# Side-chain preferences at a WD repeat interface

The site considered here, on dynein assembly factor with WD repeat domains 1, poses a problem of mixed chemistry: acidic loops lie beside hydrophobic side chains and exposed strand backbone. A 64-residue minibinder must meet all of these with two helices. Both the structures and the changes in binding described below are computed, and neither is measured.

Target sequence: MERGSATVRDNALSLSLIPDSIQGHTAEVLSLCFNTLGNQLVTGSFDHTVAIWDVSSGRRIHTLIGHMGEISNVQFNWDCSLVVTGSMDKACKLWESVSGKCVATLVGHKEEVLDVCFDLSGQLIATASADGTARVFSATTHQRLVTLQGHAGEISKICFSPQGSRVLTASSDKTARLWDAQSGVCLQVLEGHTDEIFSCVFNYEGDAIITGSKDNTCRIWH

Starting binder: GRREKLKRHVERAQVKVVEPAARDIEKIKKAAEGPEEGERKAETILAFLRMAREQRERLLEELS

This is the structural model for those sequences.
Amino acid sequence: MERGSATVRDNALSLSLIPDSIQGHTAEVLSLCFNTLGNQLVTGSFDHTVAIWDVSSGRRIHTLIGHMGEISNVQFNWDCSLVVTGSMDKACKLWESVSGKCVATLVGHKEEVLDVCFDLSGQLIATASADGTARVFSATTHQRLVTLQGHAGEISKICFSPQGSRVLTASSDKTARLWDAQSGVCLQVLEGHTDEIFSCVFNYEGDAIITGSKDNTCRIWH
Amino acid sequence: GRREKLKRHVERAQVKVVEPAARDIEKIKKAAEGPEEGERKAETILAFLRMAREQRERLLEELS
Repeated sequence: MERGSATVRDNALSLSLIPDSIQGHTAEVLSLCFNTLGNQLVTGSFDHTVAIWDVSSGRRIHTLIGHMGEISNVQFNWDCSLVVTGSMDKACKLWESVSGKCVATLVGHKEEVLDVCFDLSGQLIATASADGTARVFSATTHQRLVTLQGHAGEISKICFSPQGSRVLTASSDKTARLWDAQSGVCLQVLEGHTDEIFSCVFNYEGDAIITGSKDNTCRIWH
Repeated sequence: GRREKLKRHVERAQVKVVEPAARDIEKIKKAAEGPEEGERKAETILAFLRMAREQRERLLEELS
């Protein structure tokens, strides 16, 4: 079905408003995140820009310009006030959702940033890089709090435990690692996968971990 | 090189990012202020997800 309702046709669900540059360009959307209200969507593109969209109308509200490389990941914080973006330009940026203004640039990684996230409270930002390190920043002061060092390969996924006390990383070195978010100490190395780990998540209670790997298996860790 | 890093990132994105977003459609429809608004939001989301999937597939072909 190429078209939906009349609203779909008018609101860029024909995709003409977003994809005009895509067919002859590396402007593909590689990351997206809905806000918790379900009324906005943020997208990260190979054209180095991030966009915020109104879900009901399908119209672009903001174009976030400033990154100097492809956007690897985007995320709203819980209260929908901020967006964090990671880029192949090795930087992360923090943006106000309402104004579209860049309020901070988080630097220091030596290779591409492959993932970014907020903790549930919105007070912390975690960044993961192809340089094999992750970093934790304050979302309010923008200060670098810890560096998580130990992986022997790219870190492609990072997340916080529900309490914000732990960080979980997944790496091309075939391991995931659990870290203390405050001290940066590696608490556990999760070994068993036979190929790259590209996905990791805590369960709701934060007492179990699920990893997904290029080895075509999913593992549960207690 | 850079082309291989981009290809790996694009492959990862299909599994770790886009597919989980699709699971939120029913939650978003339930949050809508009526069935017609819910259907409009769902159609918008589905169109974005289809576009993202098609774009990612084209990019993988270009990077191969």

Each candidate makes replacements in the running best, initially the starting binder.

## Hydrophobic and backbone contacts of the two helices

The first candidate has isoleucine in place of Phe48 and alanine in place of Leu59. Their predicted effect on binding is negative. On binder helix 2, Phe48 rests against target Leu41 and Trp53, and Leu59 against target Glu28 and Phe46. The variant cannot be placed reliably. Lost hydrophobic surface is a plausible cause, though neither replacement is isolated.

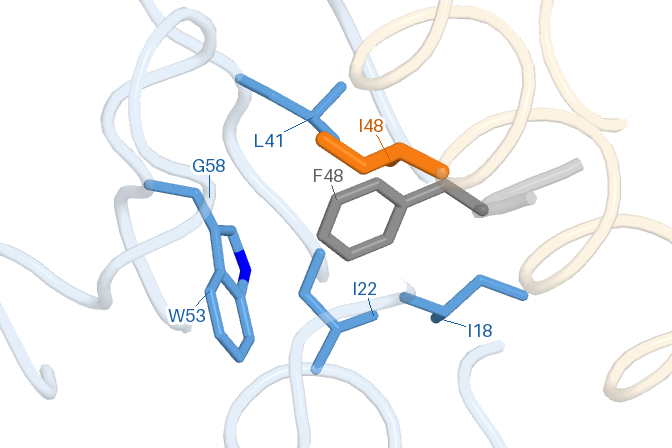
Isoleucine (orange) in place of binder Phe48 (gray), with target residues including Leu41 and Trp53 in blue. Here and below, any dashes link polar atoms that lie close in one sampled model; a bond that most other predictions lack is treated as absent in the text.

With aspartate in place of Gln55, the variant is predicted to perform worse than the running best. The glutamine, on helix 2, lies against target Ile22, Glu28 and Val29 and hydrogen-bonds to the Val29 backbone. No dependable structure emerges for this variant, so the contacts leave the loss unexplained.

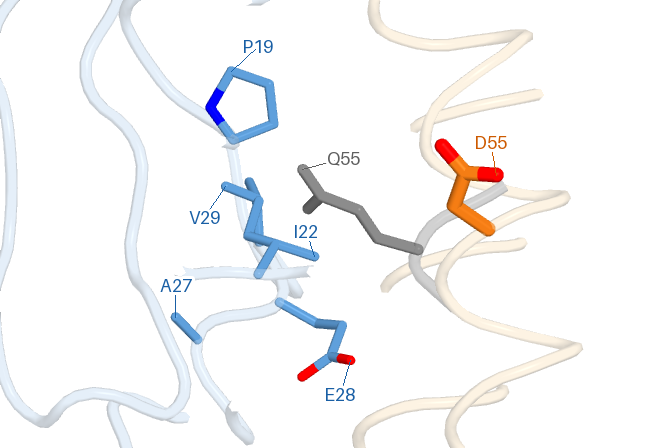
Aspartate in place of binder Gln55, laid onto the earlier pose, near target Ile22, Glu28 and Val29.

Next to the running best, a candidate with valine in place of Arg12 and leucine in place of Ile45 is expected to bind worse. Arg12, on helix 1, forms salt bridges with target Glu154 and Glu196, while binder Ile45 touches target Phe34. The new arrangement is uncertain. Valine cannot pair with an acid, but the reshaped side chain at position 45 may also contribute.

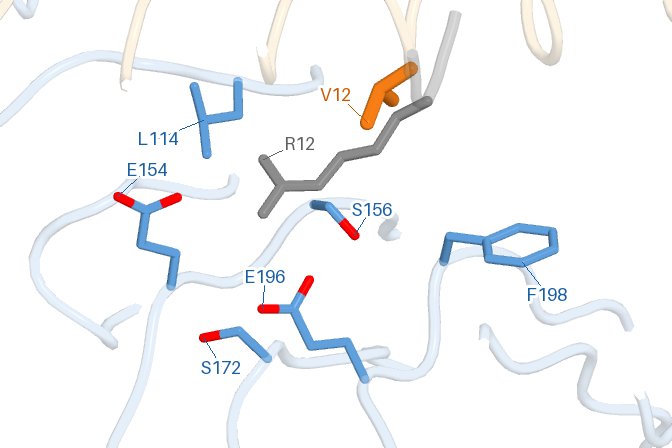
Valine in place of binder Arg12, near target Glu154, Ser156 and Glu196.

## Helix 1 and the acidic loops

For histidine in place of both Leu6 and Lys16, the computed verdict is unfavorable. Leu6 sits against target Phe46, Glu70 and Met88, and binder Lys16 hydrogen-bonds to the backbone of target Ser156. Histidine is more polar than leucine and shorter than lysine. Either difference could matter, and there is no trustworthy pose to distinguish them.

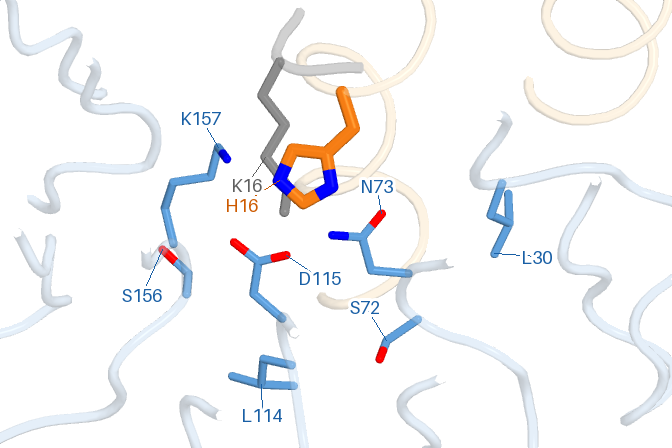
Histidine in place of binder Lys16, near target Leu114, Asp115 and Ser156.

The modelled effect of leucine in place of His9 is positive. The histidine contacts target Ser72 and hydrogen-bonds to its backbone. Leucine gives up that bond but extends the packing to target Leu30, Phe46 and Met88, suggesting that it fits this largely nonpolar patch better than histidine does. This candidate becomes the running best.

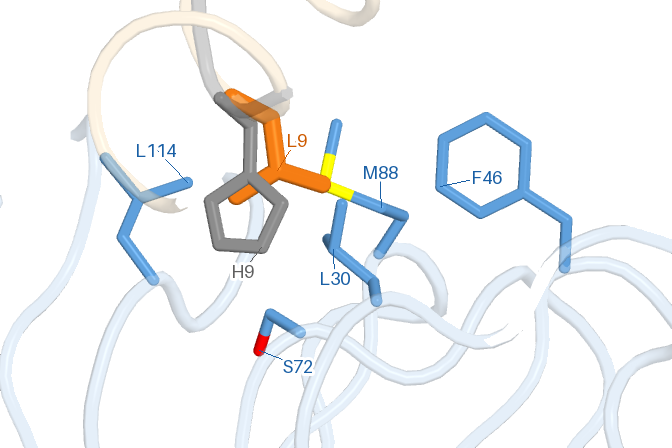
Leucine in place of binder His9, among target Leu30, Phe46, Ser72 and Met88.

With lysine in place of Arg12, predicted performance falls far below the running best. The variant has no reliable pose, although it keeps the positive charge. Arginine's longer reach and broad guanidinium group are probably needed to span target Glu154 and Glu196.

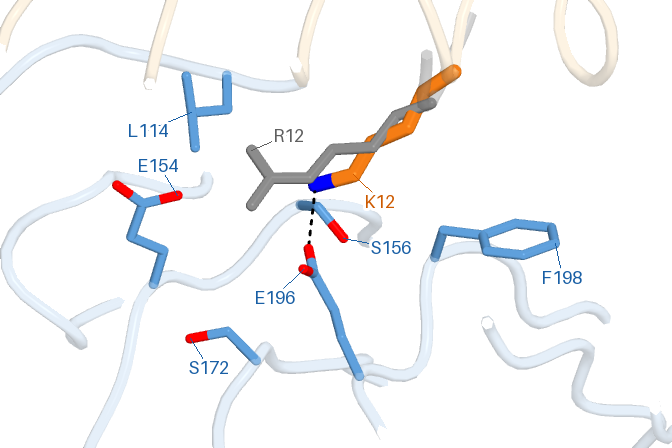
Lysine in place of binder Arg12, near target Glu154, Glu196 and Phe198.

A candidate with glutamate in place of Arg8 and aspartate in place of Glu62 is expected to bind far worse than the running best. Arg8 forms a salt bridge with target Glu154, whereas binder Glu62, on helix 2, lies near the like charge of target Glu28. The variant's placement is unresolved. Charge reversal at position 8 seems the likelier cause, but it is not tested alone.

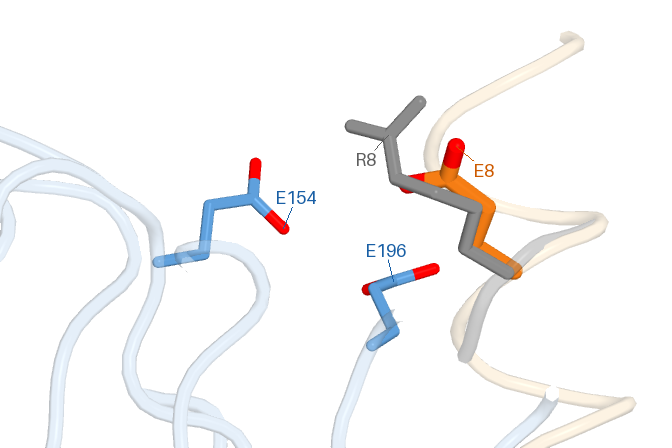
Glutamate in place of binder Arg8, with target Glu154 and Glu196.

For glutamate in place of Leu9 together with isoleucine in place of Arg12, the predicted verdict is strongly unfavorable. No credible pose is available, but two penalties are plausible: a charge enters the patch around target Leu30 and Met88, and target Glu154 and Glu196 lose their shared arginine partner.

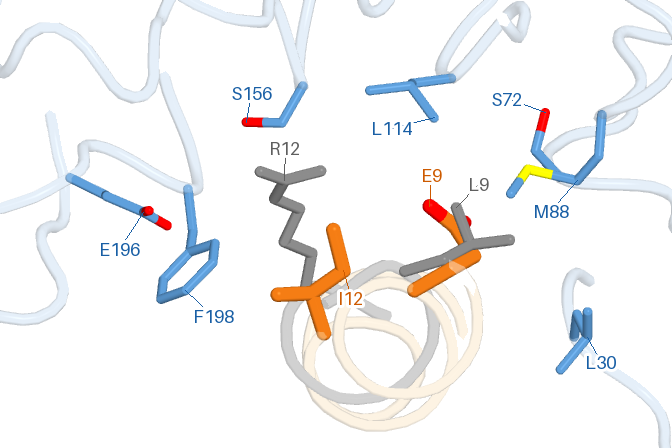
Glutamate in place of binder Leu9 and isoleucine in place of Arg12, near target Leu30, Met88 and Glu196.

## Helix 2 and the strand backbone

The computed effect of arginine in place of Gln55 is negative. Glutamine's hydrogen bond to the backbone of target Val29 disappears, and arginine only grazes target His25 and Glu28, despite the latter's opposite charge. The binder shifts, gaining contacts with target Ser31 and Ser72 while losing some with Leu30, Phe46 and Val55. The long side chain may be difficult to accommodate here.

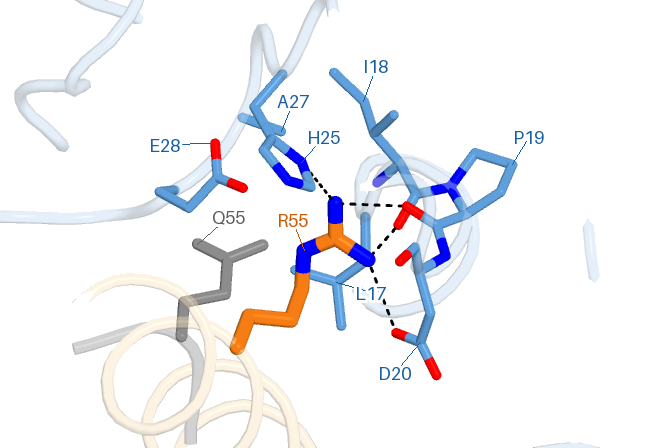
Arginine in place of binder Gln55, near target His25, Ala27 and Glu28.

With aspartate in place of Gln55 and histidine in place of Arg56, the variant is predicted to perform far better than the running best. Aspartate keeps the contact with target Glu28 and the backbone bond to Val29. Histidine lies against target Leu30, as arginine does, but also hydrogen-bonds to its backbone. Elsewhere, binder Lys16 gains a salt bridge with target Asp115.

Aspartate alone is unfavorable in the starting binder, so its effect may depend on binder His56 or Leu9, or simply be outweighed. Both replacements are carried forward.

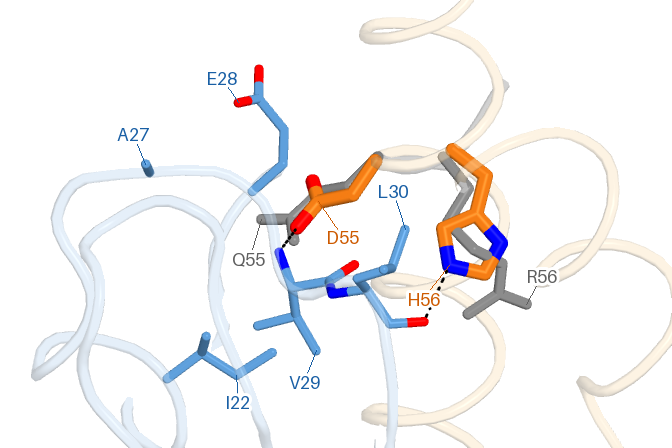
Aspartate in place of binder Gln55 and histidine in place of Arg56, beside target Glu28, Val29 and Leu30.

## Around target Phe34

A candidate with glutamine in place of Pro20 and valine in place of Ile28 is expected to bind far better than the running best. Both original helix 1 residues touch target Phe34. Afterwards, glutamine meets target Cys33, and valine merely brushes the target loop from Asn35 to Gly38.

The pose shifts: binder Val17 reaches target Leu32, and binder Glu19 gains a salt bridge with target Lys157 and a hydrogen bond to Ser199. Some contacts with target Phe46 and Val55 are lost. Removing a proline may let the helix settle more regularly, though the credit belongs to the pair. Both replacements enter the running best.

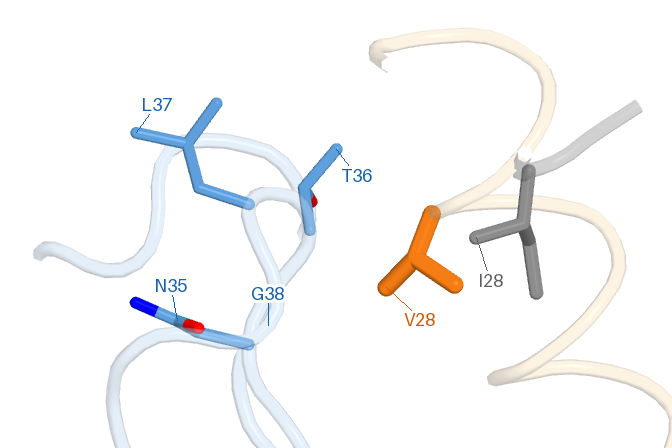
Valine in place of binder Ile28, with the old binder laid onto the new pose, beside target Asn35 to Gly38.

For tyrosine in place of both Phe48 and Met51, the modelled verdict is neutral. Tyr48 retains target Phe34 and Leu41 but loses Leu15, while binder position 51 exchanges target Leu15 for Pro19. The larger side chains seem to redistribute packing without improving it, and neither is kept.

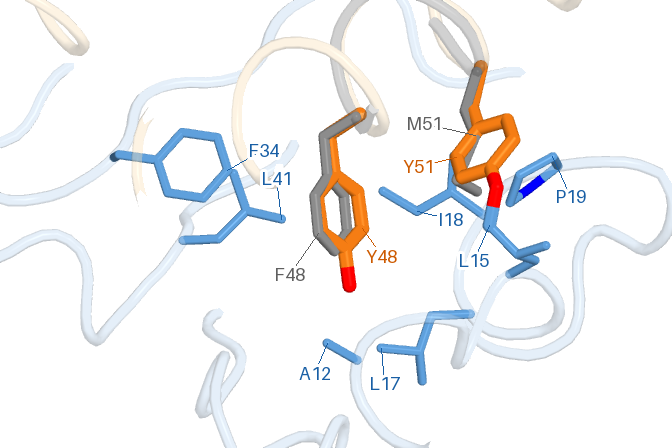
Tyrosine in place of binder Phe48 and Met51, near target Leu15, Pro19, Phe34 and Leu41.

## Polar contacts across the interface

The predicted effect of asparagine in place of Leu9 with tryptophan in place of Ala47 is neutral. Asparagine trades leucine's packing for a hydrogen bond to target Ser72. On helix 2, where alanine scarcely reaches the target, tryptophan covers target Leu15, Ile18 and Pro19. Binder Leu6 and Phe48 also gain packing. A loss and a gain may cancel, or both replacements may be harmless; the running best is unchanged.

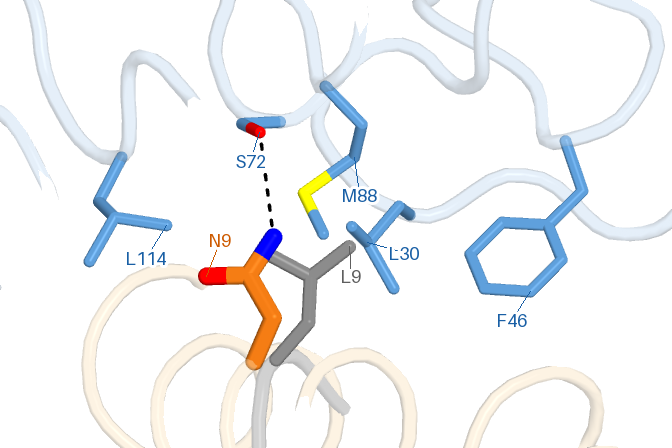
Asparagine in place of binder Leu9, among target Leu30, Ser72 and Met88.

With glycine in place of Glu19, computed performance is on par with the running best. Glycine makes no lasting contact, so the links from this helix 1 position to target Lys157 and Ser199 vanish at little apparent cost. Such polar pairs may barely repay the cost of shedding water. Glutamate is retained.

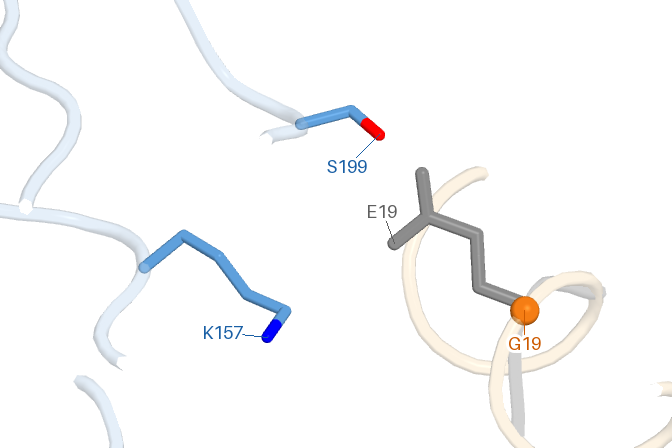
Glycine in place of binder Glu19, with target Lys157 and Ser199.

Next to the running best, a candidate with glutamate in place of Asp24 and phenylalanine in place of Asp55 is predicted to bind far worse. Glu24 still touches target Phe34 but loses the hydrogen bond to its backbone. Binder Phe55 lies against target Ala27, Glu28 and Phe46 but forfeits the backbone bond to Val29. The pose shifts, and binder Gln20 leaves target Cys33 for the Leu32 backbone. The new contacts apparently fail to offset those lost, though neither replacement can be blamed alone.

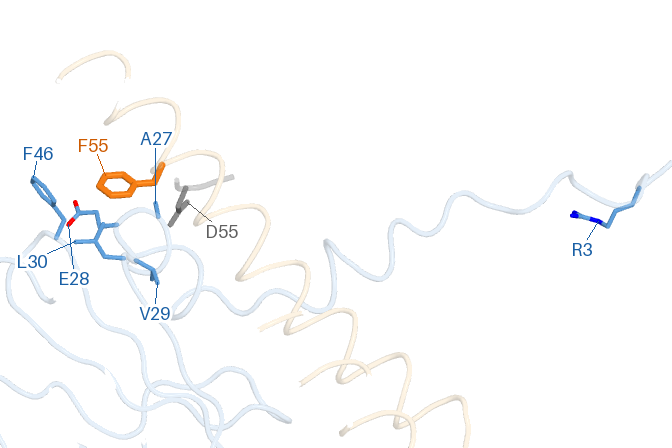
Phenylalanine in place of binder Asp55, near target Ala27, Glu28, Val29 and Phe46.

## The interface as a whole

The overall best design carries Leu9, Gln20, Val28, Asp55 and His56. Its interface is modelled with confidence, and it is predicted to bind far better than the starting binder.

Final binder: GRREKLKRLVERAQVKVVEQAARDIEKVKKAAEGPEEGERKAETILAFLRMAREDHERLLEELS

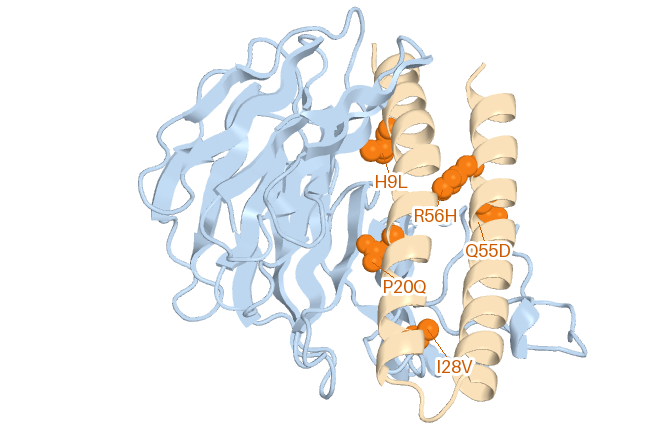
The final complex, with the target pale blue, the binder pale orange and side chains that differ from the start as orange spheres.

On binder helix 1, the predictions favor arginine specifically at position 12, facing target Glu154 and Glu196, and leucine over histidine at position 9, against target Leu30 and Met88. Paired replacements give less direct support to binder Leu6, the positive charges of Arg8 and Lys16, a short acid at position 24, and Gln20 together with Val28. On helix 2, they favor Asp55 with His56, hydrogen-bonded to the backbone of target Val29 and Leu30, and probably an aromatic residue at binder position 48 with leucine at 59.

Binder positions 19, 47 and 51 appear more permissive. The predictions argue against shortening Arg12, even to lysine, and against arginine at position 55. With less certainty, they also disfavor phenylalanine at 55, proline at 20 and acids at 8 or 9.